Point mutations in a minibinder against a bacterial Lcl C-terminal domain

The surface that the binder covers on its target, a bacterial Lcl C-terminal domain-containing protein, is assembled from helices and neighbouring loops and mixes hydrophobic, polar and charged side chains. All structures here are computed, and every effect on binding reflects a model's judgement of the interface, not a measurement.

Target sequence: MTERFVENEDGTVTDTATGLVWQQSYHYAETGNYCSWYEANEYIEHLNRVQLGGHADWRLPDRLELQSLYEIAHTFESRGRTYTLHIDPVFEFGYGSCFWTWRSRLSGALGFEFDAGNMHWYPKASFSGTVRAVRGNLNPFLLIQHHETNAHTA

Starting binder, 82 residues: GRHRIEVEAEGLDENTLQDIVLEGLVKEAKERGVTKPYVKDVDFEEEGDTIKMIMEIEIDDDELGRELERILRKVVEEYRRR

Co-folded model of the target and the binder:
């Protein structure tokens, strides 16, 4: 047993290590489109209106929350191609995508790339990213402890 | 209860300042046996070479919560002097 990640069977996944609940899919997988940071916030509002998983408190994740999902590698097969994933296979995969965080300033916002586990500031309006929504409390106590366990791989 | 914390530093970027502050928060929480220092919001203001971090937290130890701004300002100041 053991699953750190528990499928809730309603489009959400509970991360038992952090107490956070994540969207199982993500914006690009649901829409076929990338989004600006502003469109990412509109997507969050949409998830709250439709009450994904019966909840209306979805938000963009913090960088620490996305980092806590980063794993060294999983190999995944899709449509006759092999992909390398840095996230548990319970999630719809975010191949090659930059995932927006809630962190922003003036014209830029912070995005997380699962390929290398790196973060970069991107233009809010013109850069094309995607979104995996989260709900729950941002607890740096849990996230920093988890992050320290993974420090040698980032 | 809820507490607002403002810290600032010269010559640091936003990620470095946030890391210092959050590590300090976790250290103080551990010393008091507090395991749920929830961060509700983080914002930054820049003027020249100075970055100001504004953080809102929810914490079940209001004595610590009232002291955190002072404690974390000292942590940032000590980092800058290295």
């Amino acid at each position: 047993m053991t699953e750190r990640f528990v499928e809730n069977e309603d489009g959400t996944v509970t991360d038992t290590a952090t107490g956070l609940v994540w969207q199982q899919s993500y914006h690009y997988a649901e829409t076929g489109n990338y989004c600006s940071w502003y469109e990412a916030n509109e997507y969050i509002e949409h998830l709250n209106r439709v009450q994904l998983g019966g909840h209306a408190d979805w938000r963009l994740p913090d960088r620490l929350e996305l980092q806590s999902l980063y794993e060294i590698a999983h190999t995944f097969e899709s449509r006759g191609r092999t992909y390398t994933l840095h996230i548990d296979p319970v999630f719809e995969f975010g191949y090659g995508s930059c995932f927006w965080t809630w962190r922003s300033r003036l014209s830029g916002a912070l995005g997380f790339e699962f390929d290398a586990g790196n973060m970069h500031w991107y233009p809010k309006a013109s850069f094309s990213g995607t979104v995996r929504a989260v709900r729950g409390n941002l607890n740096p106590f849990l996230l920093i402890q988890h992050h320290e366990t993974n420090a040698h791989t980032a | 209860g809820r507490h607002r914390i403002e810290v600032e530093a010269e010559g640091l970027d936003e990620n470095t300042l946030q890391d210092i502050v959050l590590e300090g928060l976790v250290k103080e929480a551990k010393e008091r046996g507090v395991t749920k220092p929830y961060v509700k919001d983080v914002d930054f203001e820049e003027e020249g070479d100075t970055i100001k971090m504004i953080m809102e937290i929810e914490i079940d130890d209001d004595e610590l919560g009232r002291e955190l701004e002072r404690i974390l300002r000292k942590v940032v100041e000590e980092y800058r002097r290295r």

Each step applies a mutation to the current lead and is compared with it. Mutations are always in the binder. The first lead is the starting design, which the model cannot place on the target with confidence.

The first step, Y38H, puts a smaller, more polar ring in the binder's second strand, where Tyr38 has no contacts that can yet be assigned. The variant is predicted to bind worse. Its placement is also uncertain, so no structural reason can be given.

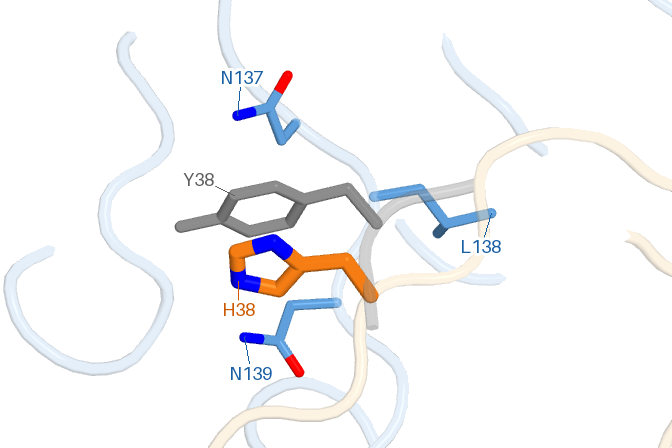
Y38H beside target Asn137, Leu138 and Asn139, with the old side chain gray, the new one orange and target residues blue. Only one of the repeated predictions is pictured each time, with dashes for its possible hydrogen bonds; the text goes by what most predictions agree on, which may be fewer bonds.

V39E replaces the adjacent valine, likewise without a known partner, with an acid. Predicted affinity falls. The binder still has no reliable position, and contacts cannot account for the loss.

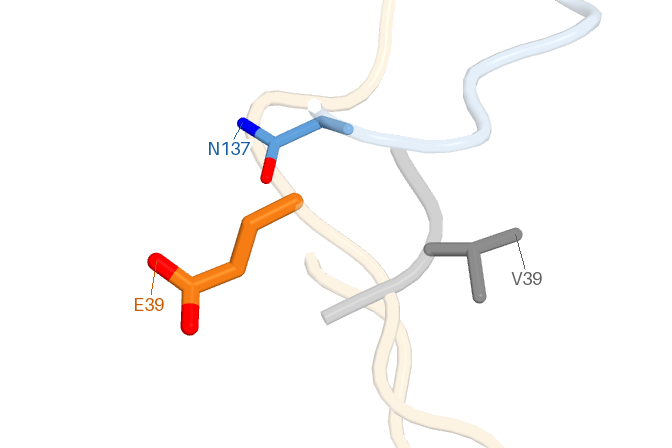
V39E with target Asn137.

Further along the strand, K40N trades an unplaced lysine for a short, neutral amide. This is predicted to impair binding, again with no dependable complex to interpret.

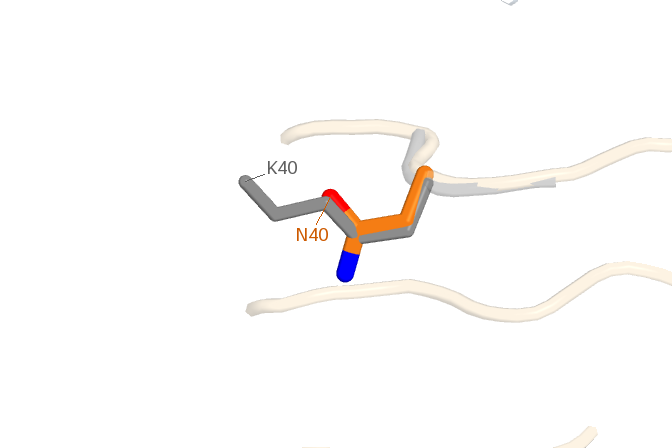
K40N, with no target residue near enough to be drawn.

E14L moves to the first helix and substitutes a hydrophobic side chain for Glu14, whose contacts are equally undefined. The modelled interface scores below the lead's and remains uncertain, so the starting design is kept.

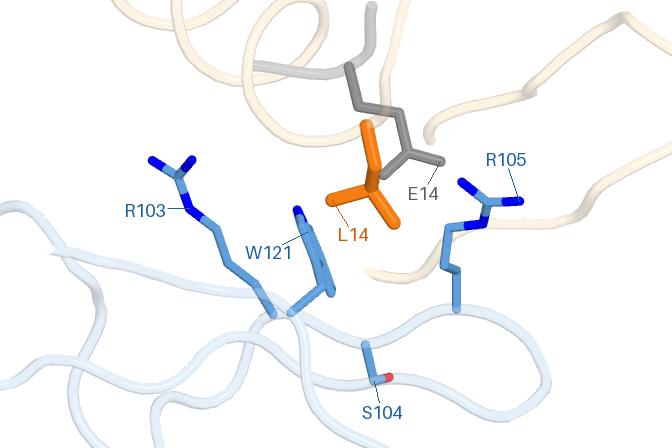
E14L with target Arg103, Ser104, Arg105 and Trp121.

N15R gives the next helical position a long, positively charged side chain in place of an asparagine with no established contacts. The variant is predicted to bind far better and becomes the current lead. It now has a confident placement, with the first helix and second strand against the target. Arg15 itself only grazes target Gln67, too little to explain the gain; it may favor this arrangement indirectly.

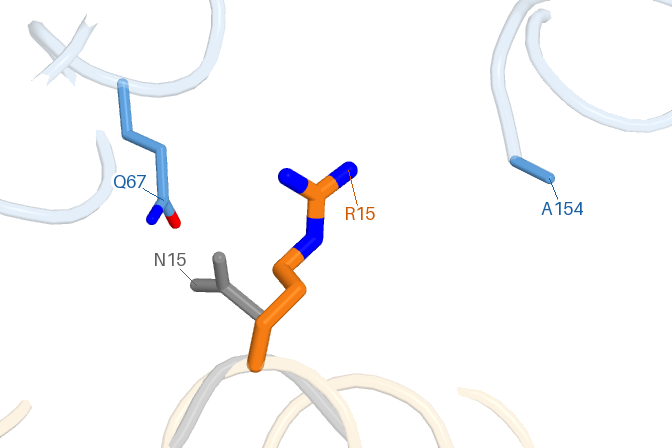
N15R with target Gln67 and Ala154.

L22F enlarges a helix residue that rests against target Leu64. The mutation is predicted to be severely damaging. Confidence in the placement disappears, perhaps because a rigid aromatic ring cannot fit where the leucine does.

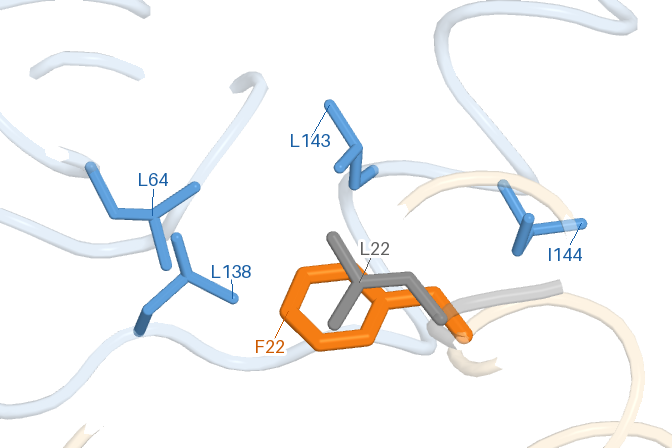
L22F among target Leu64, Leu138, Leu143 and Ile144.

R15Q exchanges the arginine that brushes target Gln67 for a neutral, somewhat shorter glutamine. Predicted affinity falls sharply, and the binder can no longer be positioned reliably. As asparagine also gave an uncertain complex, the charge or reach of arginine seems to matter more than its slight contact suggests.

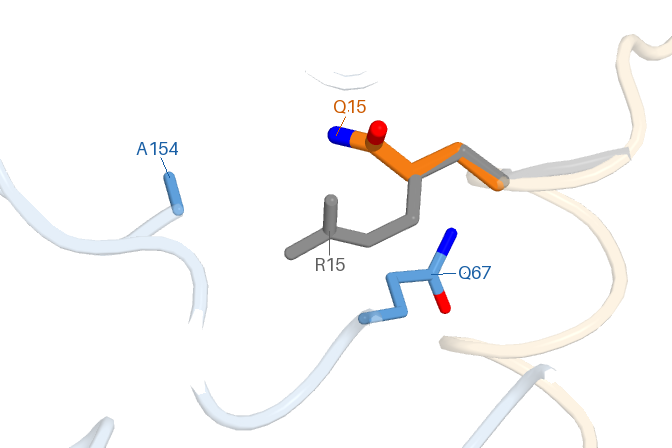
R15Q with target Gln67 and Ala154.

D41S removes a charge from the strand. Asp41 lies against target Trp102 and forms a salt bridge with Arg103, but it is also close to the target's similarly charged Asp62. The variant is predicted to bind much better and takes over as the lead. Ser41 keeps the Trp102 contact while giving up both charge interactions. Relief of the repulsion from Asp62 probably outweighs the lost salt bridge, a reminder that a charged residue must be judged against all its neighbours.

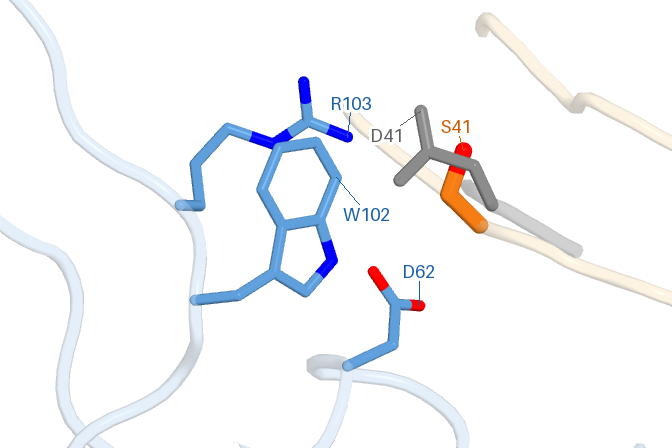
D41S with target Asp62, Trp102 and Arg103.

With Ser41 in place, R15N restores the original asparagine where arginine lightly meets target Gln67. This is predicted to impair binding greatly. The binder shifts: Asn15 now lies against target Arg103, Ser104 and Trp121, while binder Asp19 pairs with Arg103 and binder Thr35 reaches Phe141. In exchange, binder Glu14 loses its salt bridge to target Arg63, Gln18 its hydrogen bond to Gln67, and Leu22 its packing against Leu64. Arginine thus appears to hold the helix in its preferred position, although the contacts do not show how.

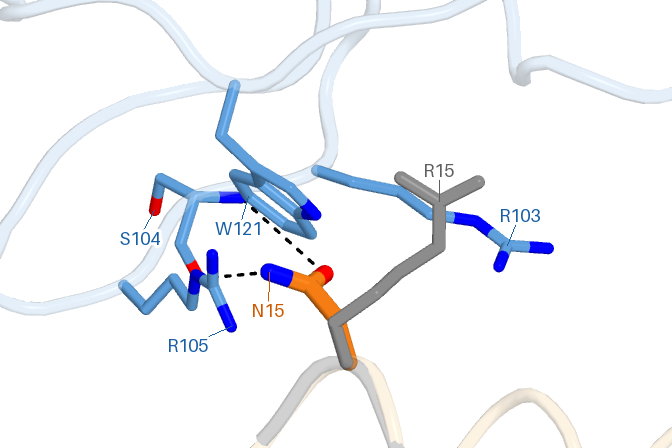
R15N with target Arg103, Ser104, Arg105 and Trp121.

A29E introduces an acid where the helix's small Ala29 meets target Phe141. In the prediction it scores far below the lead, and no trustworthy placement remains. A larger, charged side chain is probably hard to accommodate against the nonpolar ring.

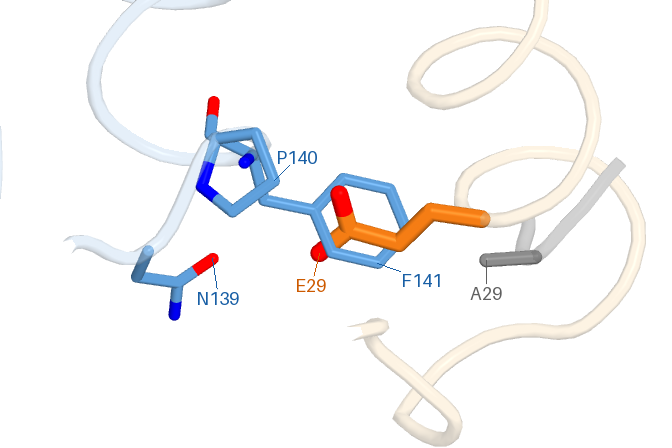
A29E with target Asn139, Pro140 and Phe141.

A29P tries proline at the same contact with Phe141. It too is predicted to be highly damaging and leaves the complex uncertain. Proline lacks the backbone amide hydrogen that a helix needs, so it may distort this segment. Together the two variants suggest a need for a small, nonpolar, helix-compatible residue.

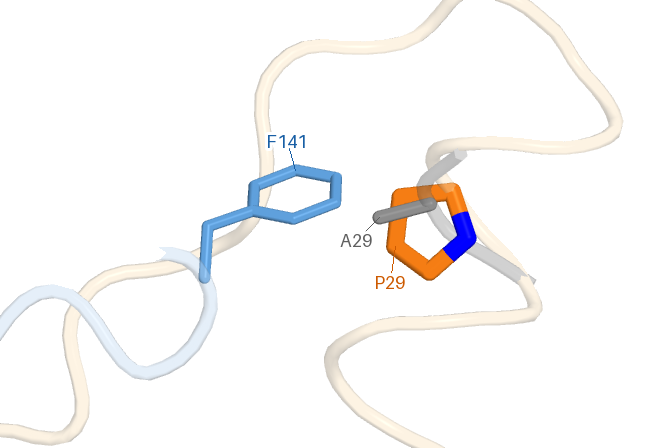
A29P with target Phe141.

Y38F strips the hydroxyl from Tyr38, which in the current lead lies against target Asn137 and Asn139. Predicted affinity drops steeply, along with confidence in the placement. The hydroxyl may suit these polar neighbours, but it makes no identified hydrogen bond to them, so the size of the effect is unexplained.

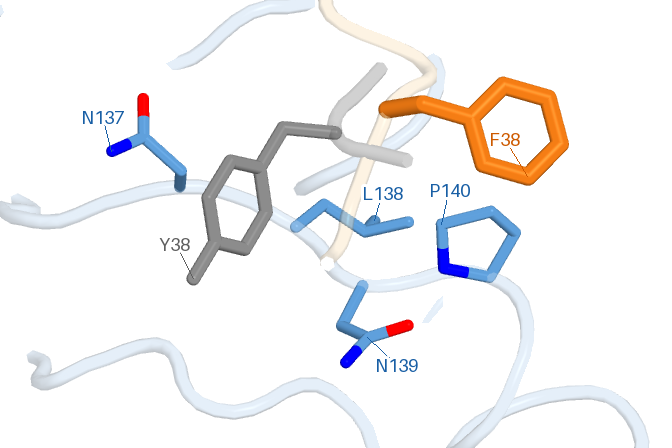
Y38F with target Asn137, Leu138, Asn139 and Pro140.

L25A shortens a helix leucine that makes only glancing contact with target Pro140. The variant is predicted to bind far worse. Ala25 has no persistent target contact, although binder Pro37 now meets Pro140. So small a loss at the interface hardly explains the result, and Leu25 may also support the packing of the binder's own helix and strand.

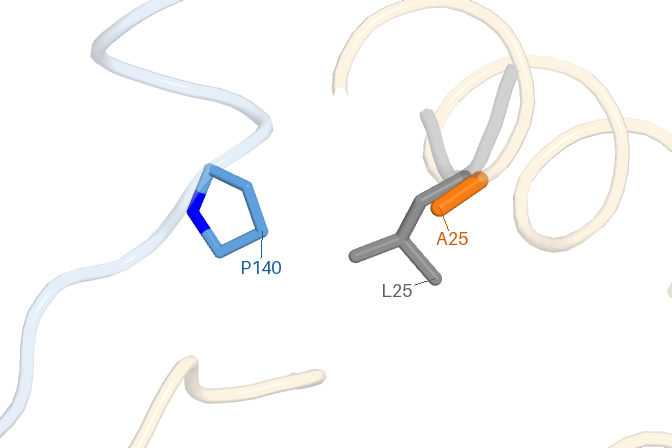
L25A with target Pro140.

Y38L places an aliphatic side chain where the tyrosine touches target Asn137 and Asn139. This is predicted to impair binding, though less than Y38F. Leu38 retains both contacts. Since histidine, phenylalanine and leucine all fall short, neither a ring nor hydrophobicity seems sufficient, and tyrosine's combination of size and polar tip may be what suits the site.

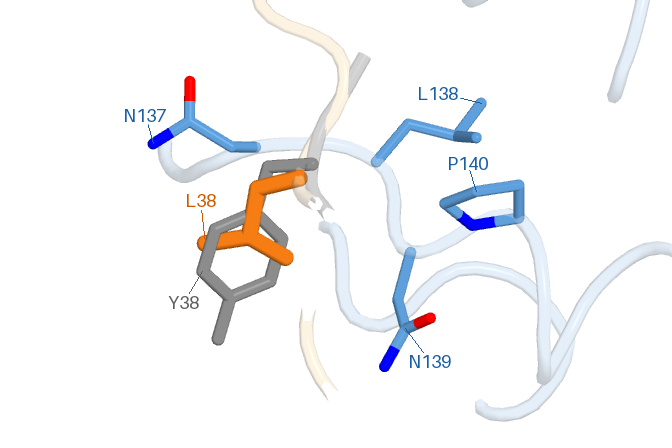
Y38L with target Asn137, Leu138, Asn139 and Pro140.

V39T swaps a methyl group for a hydroxyl. Val39 nestles against target Leu64, Leu138 and Pro140, and its backbone is hydrogen bonded to that of Leu138. Predicted affinity falls a long way. Thr39 preserves the backbone bond and the contacts with Leu64 and Pro140, but no longer packs against Leu138. This hydrophobic patch probably disfavors polar groups, which would also fit the earlier result with glutamate.

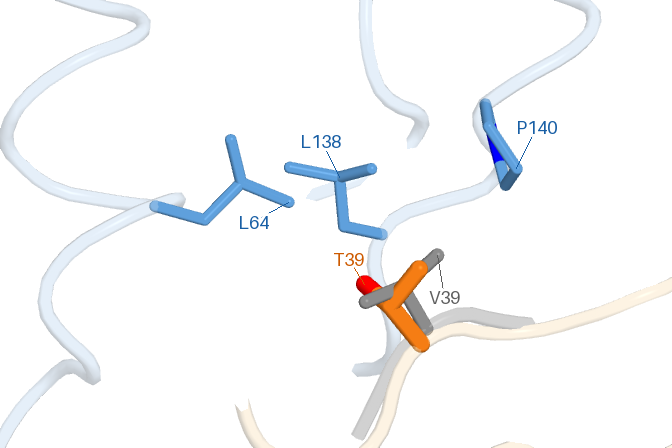
V39T with target Leu64, Leu138 and Pro140.

P37L changes a strand proline that contacts target Phe141. The mutation is predicted to be advantageous and is carried forward. Leu37 touches Pro140 as well as Phe141, so the longer side chain probably covers more of this nonpolar surface; it may also fit a strand better than proline does.

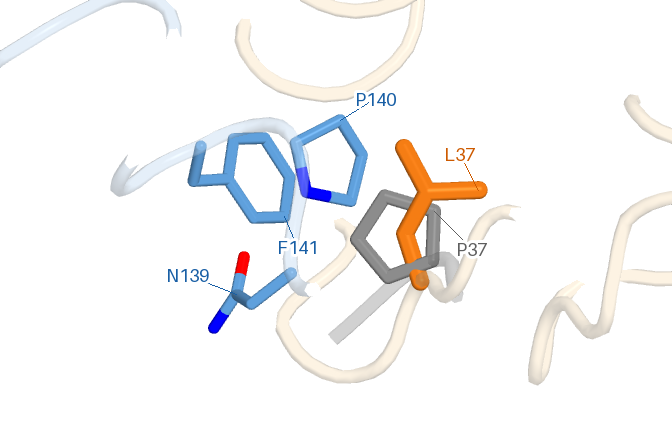
P37L with target Asn139, Pro140 and Phe141.

The best design overall combines N15R, D41S and P37L. It has a confidently modelled interface and is predicted to bind far better than the start.

Final binder: GRHRIEVEAEGLDERTLQDIVLEGLVKEAKERGVTKLYVKSVDFEEEGDTIKMIMEIEIDDDELGRELERILRKVVEEYRRR

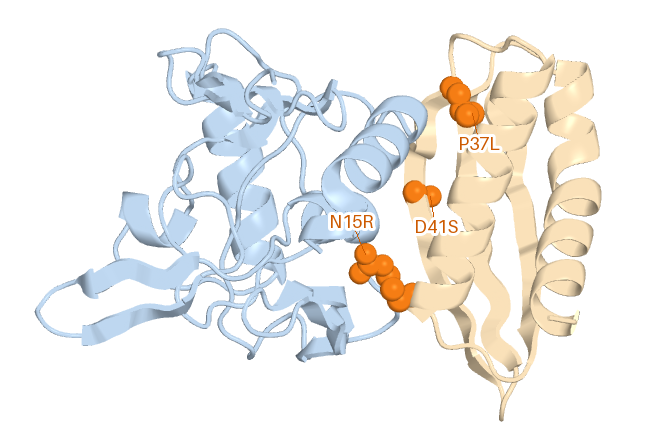
The final complex, with the target pale blue, the binder pale orange and the side chains that differ from the start as orange spheres.

The predictions favor a binder that covers the target's hydrophobic patch with closely fitted nonpolar side chains. From the helix, Leu22 meets target Leu64, Val26 meets Pro140, Phe141 and Ile144, and Ala29 and the chain of Lys30 lie against Phe141. From the strand, Leu37 covers Pro140 and Phe141, while Val39 packs on Leu64, Leu138 and Pro140 and bonds to the Leu138 backbone.

Around this patch, the favored design is more polar. Binder Tyr38 lies along target Asn137 and Asn139, Lys40 hydrogen bonds to Asn137, and a small, neutral Ser41 sits against Trp102. Binder Glu14 pairs with target Arg63, Gln18 with Gln67, and Asp43 with Arg103 and Arg105. Binder Val42 adds backbone hydrogen bonds with Asp62 and Arg103 and touches Leu64, and Phe44 rests on Arg63. Several of these positions were never varied, so their individual contributions are unknown.

The predictions also favor keeping binder Arg15 and Leu25, despite their scant direct contact, and tyrosine at position 38. They argue against an acid at 41 beside target Asp62, a polar side chain at 39, an aromatic ring at 22, and glutamate or proline at 29.